Fitting a nanobody to a helical face of a PTS IIA component

A helical surface that mixes charged, polar and hydrophobic side chains sets a binder two tasks: covering the greasy patches, and finding partners for any polar groups it cuts off from water. The target here, the cellobiose-specific PTS system IIA component from Lachnospiraceae, presents such a surface to a nanobody.

Target sequence: MDSEKLVQVAMNVIMHAGDARDYIRKAGTKLSALDLDGVEELLKKASAELVEAHKAQTSVLQNEAEGDSVPMTVLFSHAQDTLMTVESEQYMISILYQCLKNMKKGEK

Starting nanobody: QLQLVESGGGLVQAGGSMRLSCAASGSIIGLSMGWHRQAPGKQRELVAAINVVFEYYDDSVKGRFTISRDNTKNTVYLQMNSLKVEDTAVYYCARLQLLASTLPYWGQGTQVTVSS

A model of the two together, with the target as the first chain:
């Protein structure tokens, strides 16, 4: 993997992960006010961006699985840290959404 | 460590149907799970993905494949209809969250062979 291609992959991952985080933050704001309207659509948009981020790094992950050496640059490490933190935020917000949805169904 | 086991592959005639299963060793409820496939001489590609709010399909399989899950059985399914010879591949189940420095959980997969 040449360094120019790795930079392009890293920037694509950061861009898509950032867009996902924006949707997640909007969902979190609504959930903190107990407003569930539109939360599912926001989380769907976040999930779509995270799929694009994963697709952008597929060749890098396949090279690692096949034993090929992939240079670990500061930028690529940052892109992976960004993707992982955003996926963790999505996971936690999705669980919170499910919990609040179940609680509202059981009110009364 | 979440372990994933694929099953359900085999030989099928073009136009036929097949259902793949992916059994997880633990809860999948908050995870994004996906099916990938790798045809001979090709790179592995994401075919479908699912989480609690979202489903994704590659354009080559839209309308023919359906991903689903059963959280009580910790199992993900891929229903494949109207199969084509081009669908012949090894199919792998995986979490979509991967770390370059951690173990990629590409199991042995399950072979799907579509004959004309």
């Amino acid at each position: 993997m040449d360094s120019e291609k790795l930079v392009q992959v890293a920037m694509n991952v950061i861009m898509h992960a950032g867009d996902a985080r924006d949707y997640i933050r909007k969902a979190g704001t609504k959930l903190s006010a107990l407003d569930l309207d539109g939360v599912e659509e926001l989380l769907k948009k976040a999930s779509a961006e995270l799929v694009e981020a994963h697709k952008a790094q597929t060749s890098v992950l396949q090279n690692e699985a096949e034993g090929d050496s992939v240079p670990m640059t500061v930028l690529f490490s940052h892109a992976q840290d960004t993707l992982m933190t955003v996926e963790s935020e999505q996971y936690m917000i999705s669980i919170l959404y499910q919990c609040l949805k179940n609680m509202k169904k059981g009110e009364k | 460590q979440l372990q994933l086991v694929e099953s359900g592959g085999g030989l099928v005639q073009a136009g036929g149907s097949m259902r793949l299963s992916c059994a997880a060793s633990g809860s999948i409820i908050g995870l994004s799970m996906g099916w990938h496939r790798q045809a001979p001489g090709k790179q592995r590609e994401l075919v479908a993905a699912i989480n609690v709010v979202f489903e994704y399909y590659d354009d080559s399989v839209k309308g023919r494949f359906t991903i689903s899950r059963d959280n009580t059985k910790n199992t993900v399914y891929l229903q494949m209809n109207s199969l084509k010879v081009e669908d012949t591949a090894v199919y792998y189940c995986a979490r979509l969250q991967l770390l370059a420095s951690t173990l990629p959980y590409w199991g042995q997969g399950t072979q799907v062979t579509v004959s004309s």

Every effect reported comes from a model's assessment of a predicted interface, so structures and outcomes are computed, not measured. Numbering runs sequentially along each chain, without an antibody scheme. Swaps are always in the nanobody, and each design is built on and compared with the current lead, initially the starting sequence.

Thr102Gly is expected to weaken binding greatly. Thr102, in the CDR3 loop, has no steady partner on the target, and the variant cannot be placed reliably, so contacts do not explain the loss.

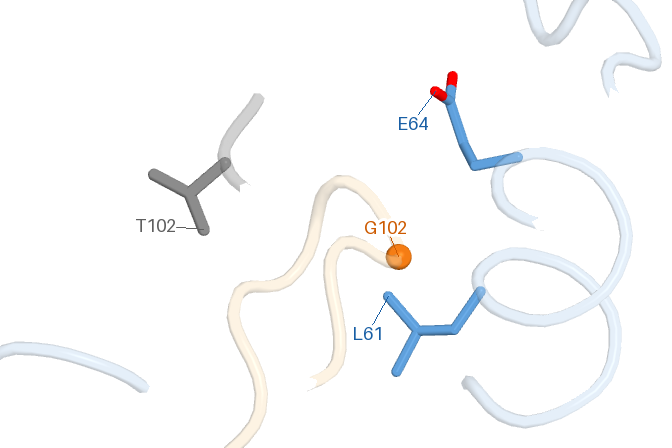
Thr102Gly overlaid on the lead's pose near target Leu61 and Glu64, with the old side chain gray, the new residue orange and target residues blue. Dashes in these pictures mark polar contacts in a single prediction; a bond that most other predictions lack is treated as absent in the text.

With Phe54Met, the predicted hold on the target is much looser. In CDR2, Phe54 lies against target Lys44, Ser47 and Ala48, whereas the methionine variant finds no settled position. A broad, rigid ring probably covers these small helix residues better than a flexible chain does.

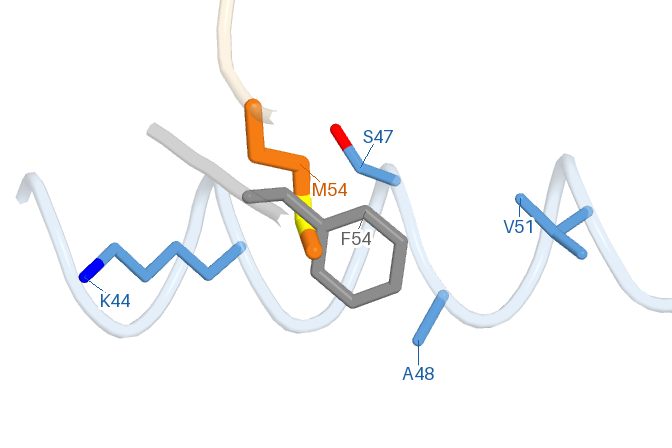
Phe54Met beside target Lys44, Ser47, Ala48 and Val51.

Leu31Phe + Tyr56Phe + Leu98Ile seems to diminish modelled affinity. In the lead, Leu31 grazes target Tyr91, Leu98 rests on target Leu61, and Tyr56 covers target Val51 while hydrogen bonding to Lys55. Phenylalanine lacks tyrosine's hydroxyl, a plausible cost, but three swaps and an uncertain pose leave the cause open.

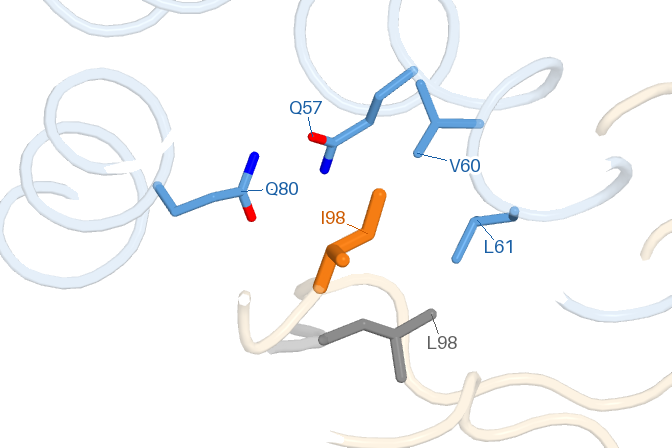
Leu98Ile with target Gln57, Val60, Leu61 and Gln80.

The computed verdict on Val53Asn is sharply reduced binding. Val53 in CDR2 nestles among target Glu40, Leu43 and Tyr97, and no dependable pose remains after the swap. An amide is costly to pull out of water and probably suits this leucine and aromatic ring poorly.

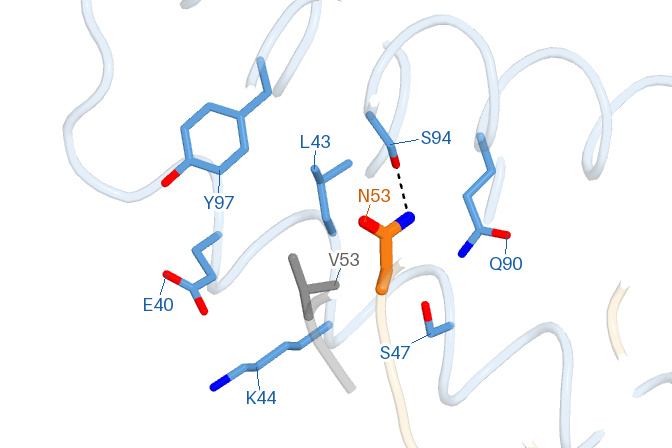
Val53Asn among target residues including Glu40, Leu43 and Tyr97.

Gln97Arg weakens predicted binding. Gln97 in CDR3 only brushes target His54, Met84 and Glu87. Arginine could in principle pair with that glutamate, yet no convincing complex emerges: a nearby opposite charge does not guarantee a gain.

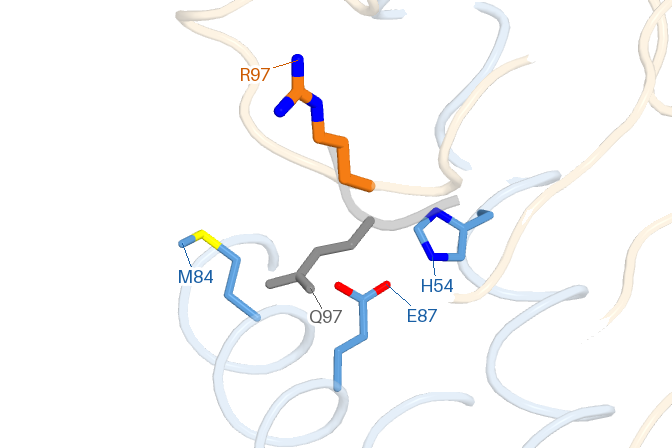
Gln97Arg near target His54, Met84 and Glu87.

Gly30Arg + Val52Thr is expected to weaken binding markedly. Gly30 in CDR1 skims target Tyr91 and Ile95, and Val52 in CDR2 skims target Ser94 and Gln98. A long, charged arginine may fit badly on the first, largely hydrophobic patch, though the pose is unresolved and neither swap is isolated.

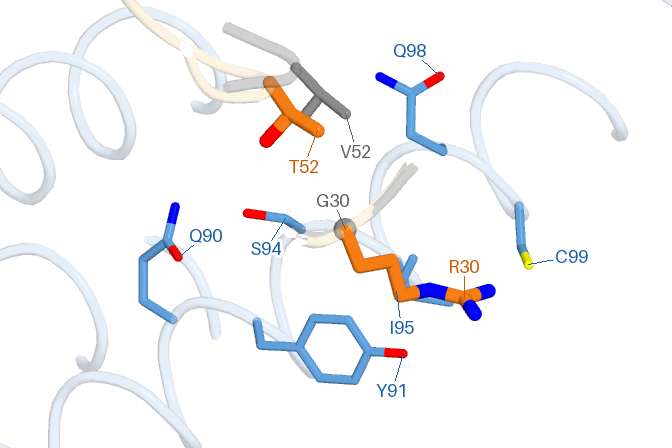
Gly30Arg + Val52Thr overlaid on the lead's pose by target Tyr91, Ser94, Ile95 and Gln98.

After Asn51His + Phe54Glu, the modelled grip is far looser. The lead's Asn51 hydrogen bonds to target Ser47, which its Phe54 also covers. Both partners of that serine change at once, one from a ring to a charge, which may be why the variant has no clear placement.

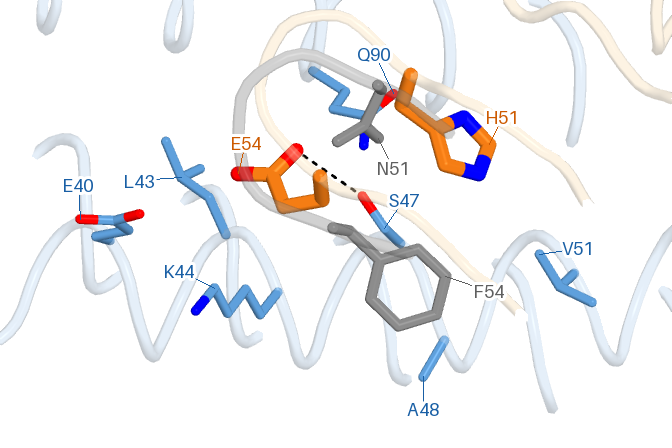
Asn51His + Phe54Glu facing target Lys44, Ser47, Ala48 and Val51.

Tyr56Ala + Leu99Arg seems to cut predicted affinity severely. Alanine is too short to reproduce the tyrosine's contacts with target Val51 and Lys55, and arginine brings a charge where Leu99 lay on target Met84. Either could contribute, and the new contacts are uncertain.

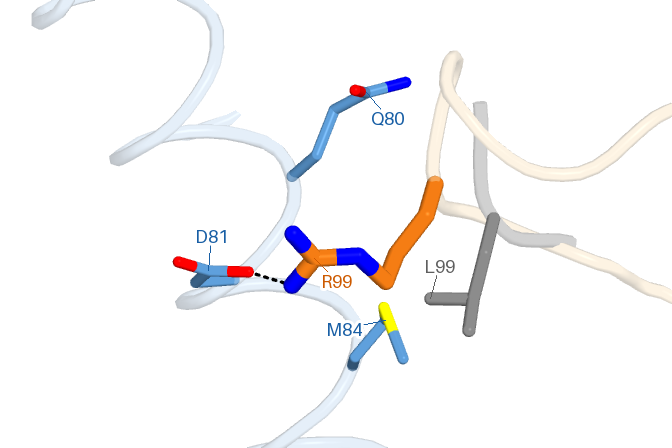
Leu99Arg with target Gln80, Asp81 and Met84.

The prediction for Leu96Arg is greatly reduced binding. Leu96 in CDR3 leans on target His54 and hydrogen bonds to it through the backbone. The variant has no trustworthy pose, perhaps because a longer, charged side chain prevents the close approach that this bond needs.

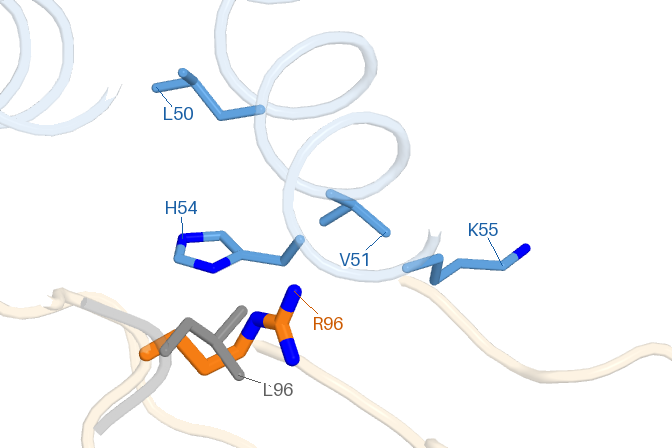
Leu96Arg overlaid on the lead's pose by target Leu50, Val51, His54 and Lys55.

Val53Asp + Leu96Thr + Ala100Asp strongly weakens computed binding. Polar groups replace the hydrocarbon facing target Leu43, Tyr97 and His54, and a carboxylate arrives where the Ala100 backbone bonds to target Gln80. Lost hydrophobic contact is a reasonable guess, without a reliable structure to check. The starting sequence remains the current lead.

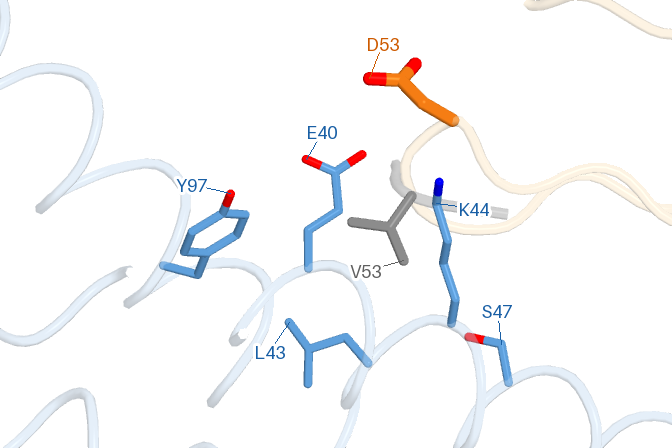
Val53Asp overlaid on the lead's pose among target Glu40, Leu43, Lys44 and Tyr97.

Ser32Thr is expected to improve binding. Ser32 in CDR1 hardly reaches target Gln90, whereas threonine hydrogen bonds to it. The extra methyl group may restrict the side chain and orient its hydroxyl. This design becomes the current lead.

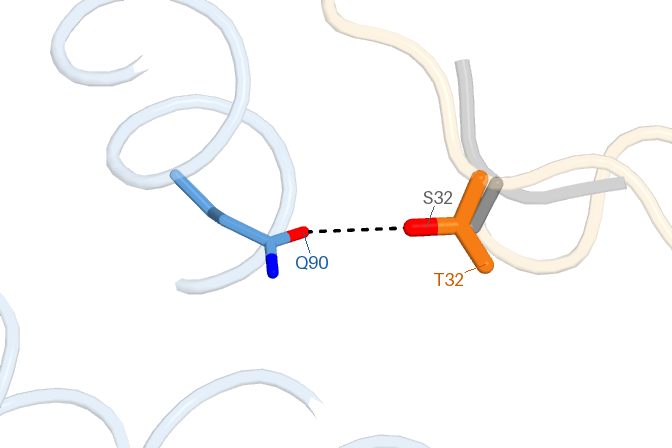
Ser32Thr beside target Gln90.

With Val52Asp + Leu99Ser, the predicted hold is tighter. Asp52 settles against target Gln98, which valine only grazed. Leu99, which in the Thr32 design merely brushes target Leu61, gives way to a serine lying against target Met84. The polar aspartate may suit glutamine and the small serine may let CDR3 sit closer, but their shares cannot be separated. Both are carried forward.

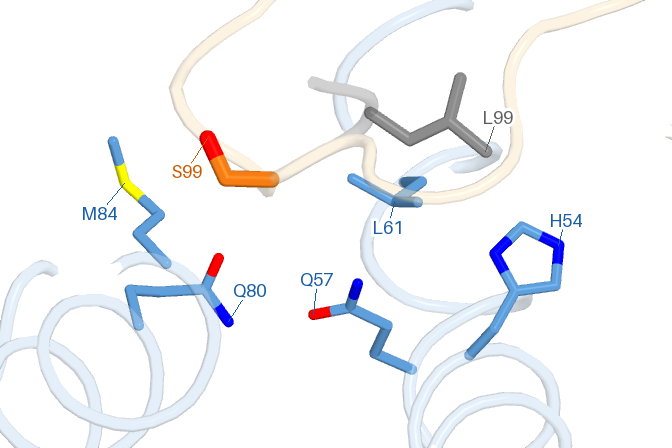
Leu99Ser with target His54, Gln57, Leu61, Gln80 and Met84.

Val53Leu + Ser99Leu + Ala100Arg seems to diminish computed affinity greatly. Leu53 keeps target Glu40 and Leu43 but loses Lys44 and Tyr97. Position 99 moves from target Met84 to Leu61, and position 100 from target Leu61 to Gln80. The binder's Leu31 also leaves target Tyr91, and its Leu98 loses a backbone hydrogen bond to target Gln57. Together, the larger side chains may unseat the loops.

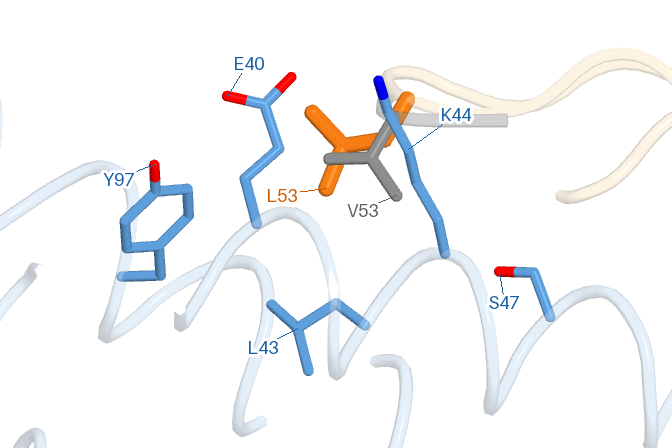
Val53Leu among target Glu40, Leu43, Lys44, Ser47 and Tyr97.

The modelled verdict on Asn51Asp + Asp52Val + Leu98Phe is much reduced binding. Asp51 retains the hydrogen bond to target Ser47, Val52 shifts from target Gln98 to Tyr91 and Ser94, and Phe98 trades the backbone bond with target Gln57 for packing against Gln57 and Leu61. Binder Ser99 gains target Gln80, but binder Leu31, Gln43 and Val53 lose target Tyr91, Gln62 and Glu40, respectively. New local contacts apparently fail to offset losses across the interface.

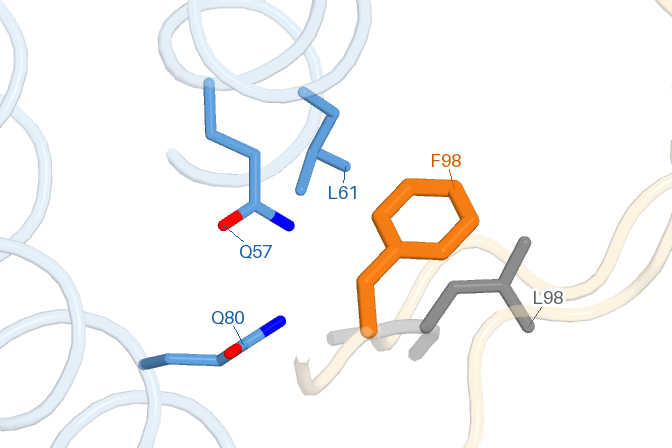
Leu98Phe beside target Gln57, Leu61 and Gln80.

Asp52Glu + Leu98Tyr sharply weakens predicted binding. Both swaps enlarge residues already touching the target, at its Gln98 and Gln57, respectively. Crowding is possible, but the variant's placement is too uncertain to tell.

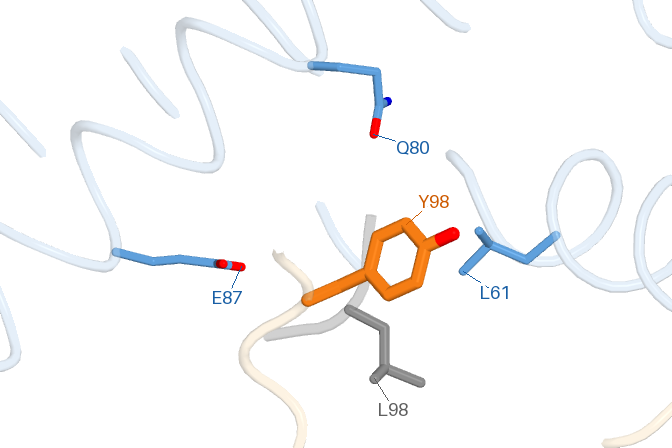
Leu98Tyr overlaid on the lead's pose near target Leu61, Gln80 and Glu87.

Gly30Val + Thr102Gly + Leu103Thr is expected to improve binding. Val30 covers target Tyr91, Ser94 and Ile95, a mostly hydrophobic patch that glycine only skimmed. Positions 102 and 103, previously without steady partners, now brush target Leu61, and Gly102 also grazes target Gln80 and Met84. Binder Ile29, Asp52 and Leu98 gain target Gln98, Tyr97 and Met84, respectively, although the backbone bond to target Gln57 goes.

Val30 offers the simplest explanation, but it is not tested alone. Thr102Gly, unfavorable by itself in the starting sequence, shows why a swap must be judged in context. All three enter the current lead.

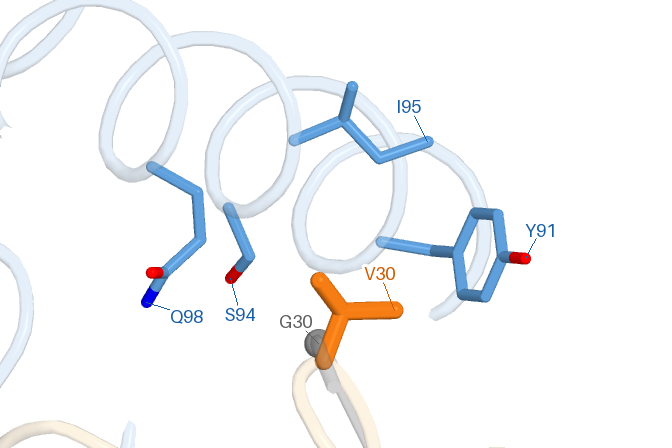
Gly30Val facing target Tyr91, Ser94, Ile95 and Gln98.

With Gln97Gly, the computed hold is neither clearly tighter nor looser. In the current lead, Gln97 lies against target Glu87 and hydrogen bonds to target Gln90, while glycine just grazes Glu87. Binder Leu98 loses target Leu83, and binder Asp52 exchanges target Tyr97 for a salt bridge with target Lys101, which may compensate. The lead keeps Gln97.

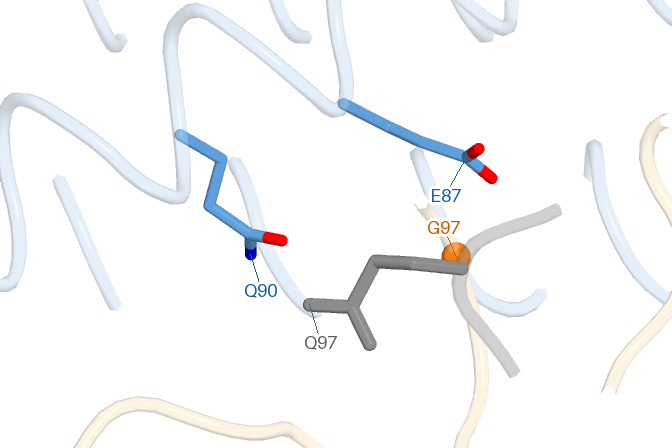
Gln97Gly beside target Glu87 and Gln90.

Asp52Gln + Gly102Val seems to lower predicted affinity steeply. Gln52 rests on target Tyr91, giving up aspartate's contact with target Tyr97 and hydrogen bond to Gln98. Val102 only brushes target Glu64, and binder Leu98 loses target Leu83 and Met84 along with a backbone bond to Glu87. In this lead, glycine may permit a CDR3 shape that valine resists, though either swap could be responsible.

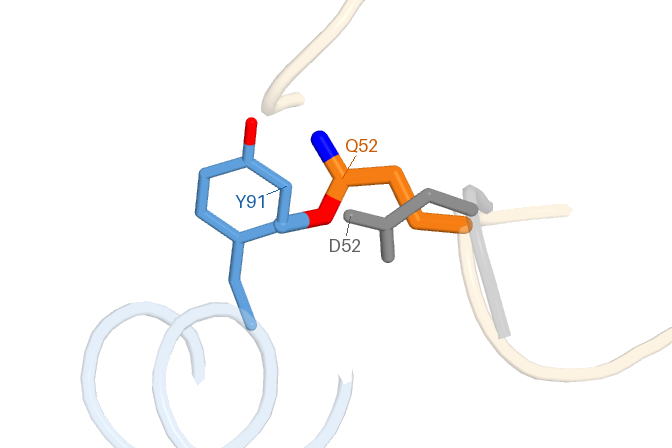
Asp52Gln near target Tyr91, with the lead overlaid on the variant's pose.

The verdict on Tyr56Val is a large drop in modelled binding. Valine has neither the ring that covers target Val51 nor a hydroxyl for target Lys55, and the variant has no well-defined pose. Hydrophobic character alone appears insufficient here.

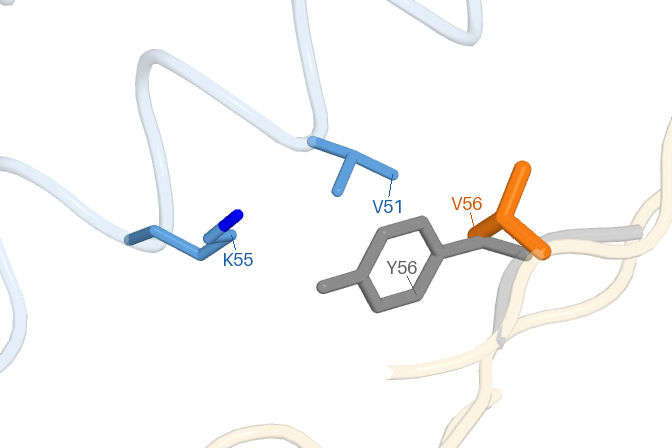
Tyr56Val overlaid on the lead's pose by target Val51 and Lys55.

The best design of the series carries Gly30Val + Ser32Thr + Val52Asp + Leu99Ser + Thr102Gly + Leu103Thr. It has a confidently modelled interface and is predicted to bind far better than the start.

Final nanobody: QLQLVESGGGLVQAGGSMRLSCAASGSIIVLTMGWHRQAPGKQRELVAAINDVFEYYDDSVKGRFTISRDNTKNTVYLQMNSLKVEDTAVYYCARLQLSASGTPYWGQGTQVTVSS

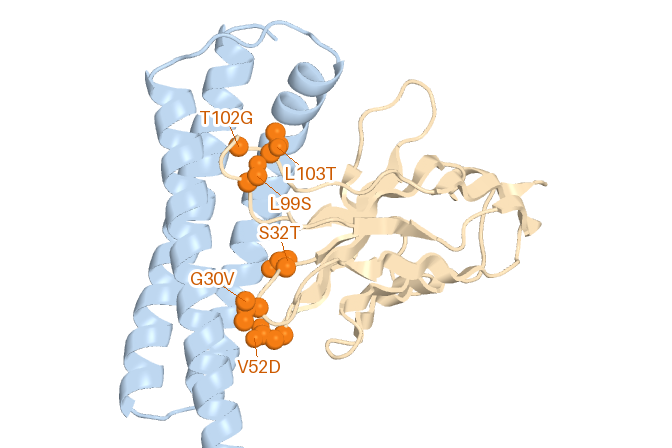
The whole final complex, with the target pale blue, the binder pale orange and side chains that differ from the start as orange spheres.

Against this target, the predictions favor a CDR2 with compact, hydrophobic Val53 on target Leu43 and Tyr97, aromatic Phe54 over target Ser47 and Ala48, and Tyr56 spanning target Val51 and Lys55. In CDR3 they favor Leu96 against target His54, and in CDR1 a Thr32 that hydrogen bonds to target Gln90. Single swaps support each of these choices.

Combined swaps suggest, less firmly, Val30 on target Tyr91 and Ile95, Asn51 at target Ser47, short polar Asp52 at target Gln98, Leu98 on target Leu83 and Met84, and small residues at binder positions 99, 100, 102 and 103. The predictions disfavor polar replacements at binder position 53, losing the ring at 54 or 56, and arginine at 96 or 97. Designs that add bulk to the middle of CDR3 also fare poorly.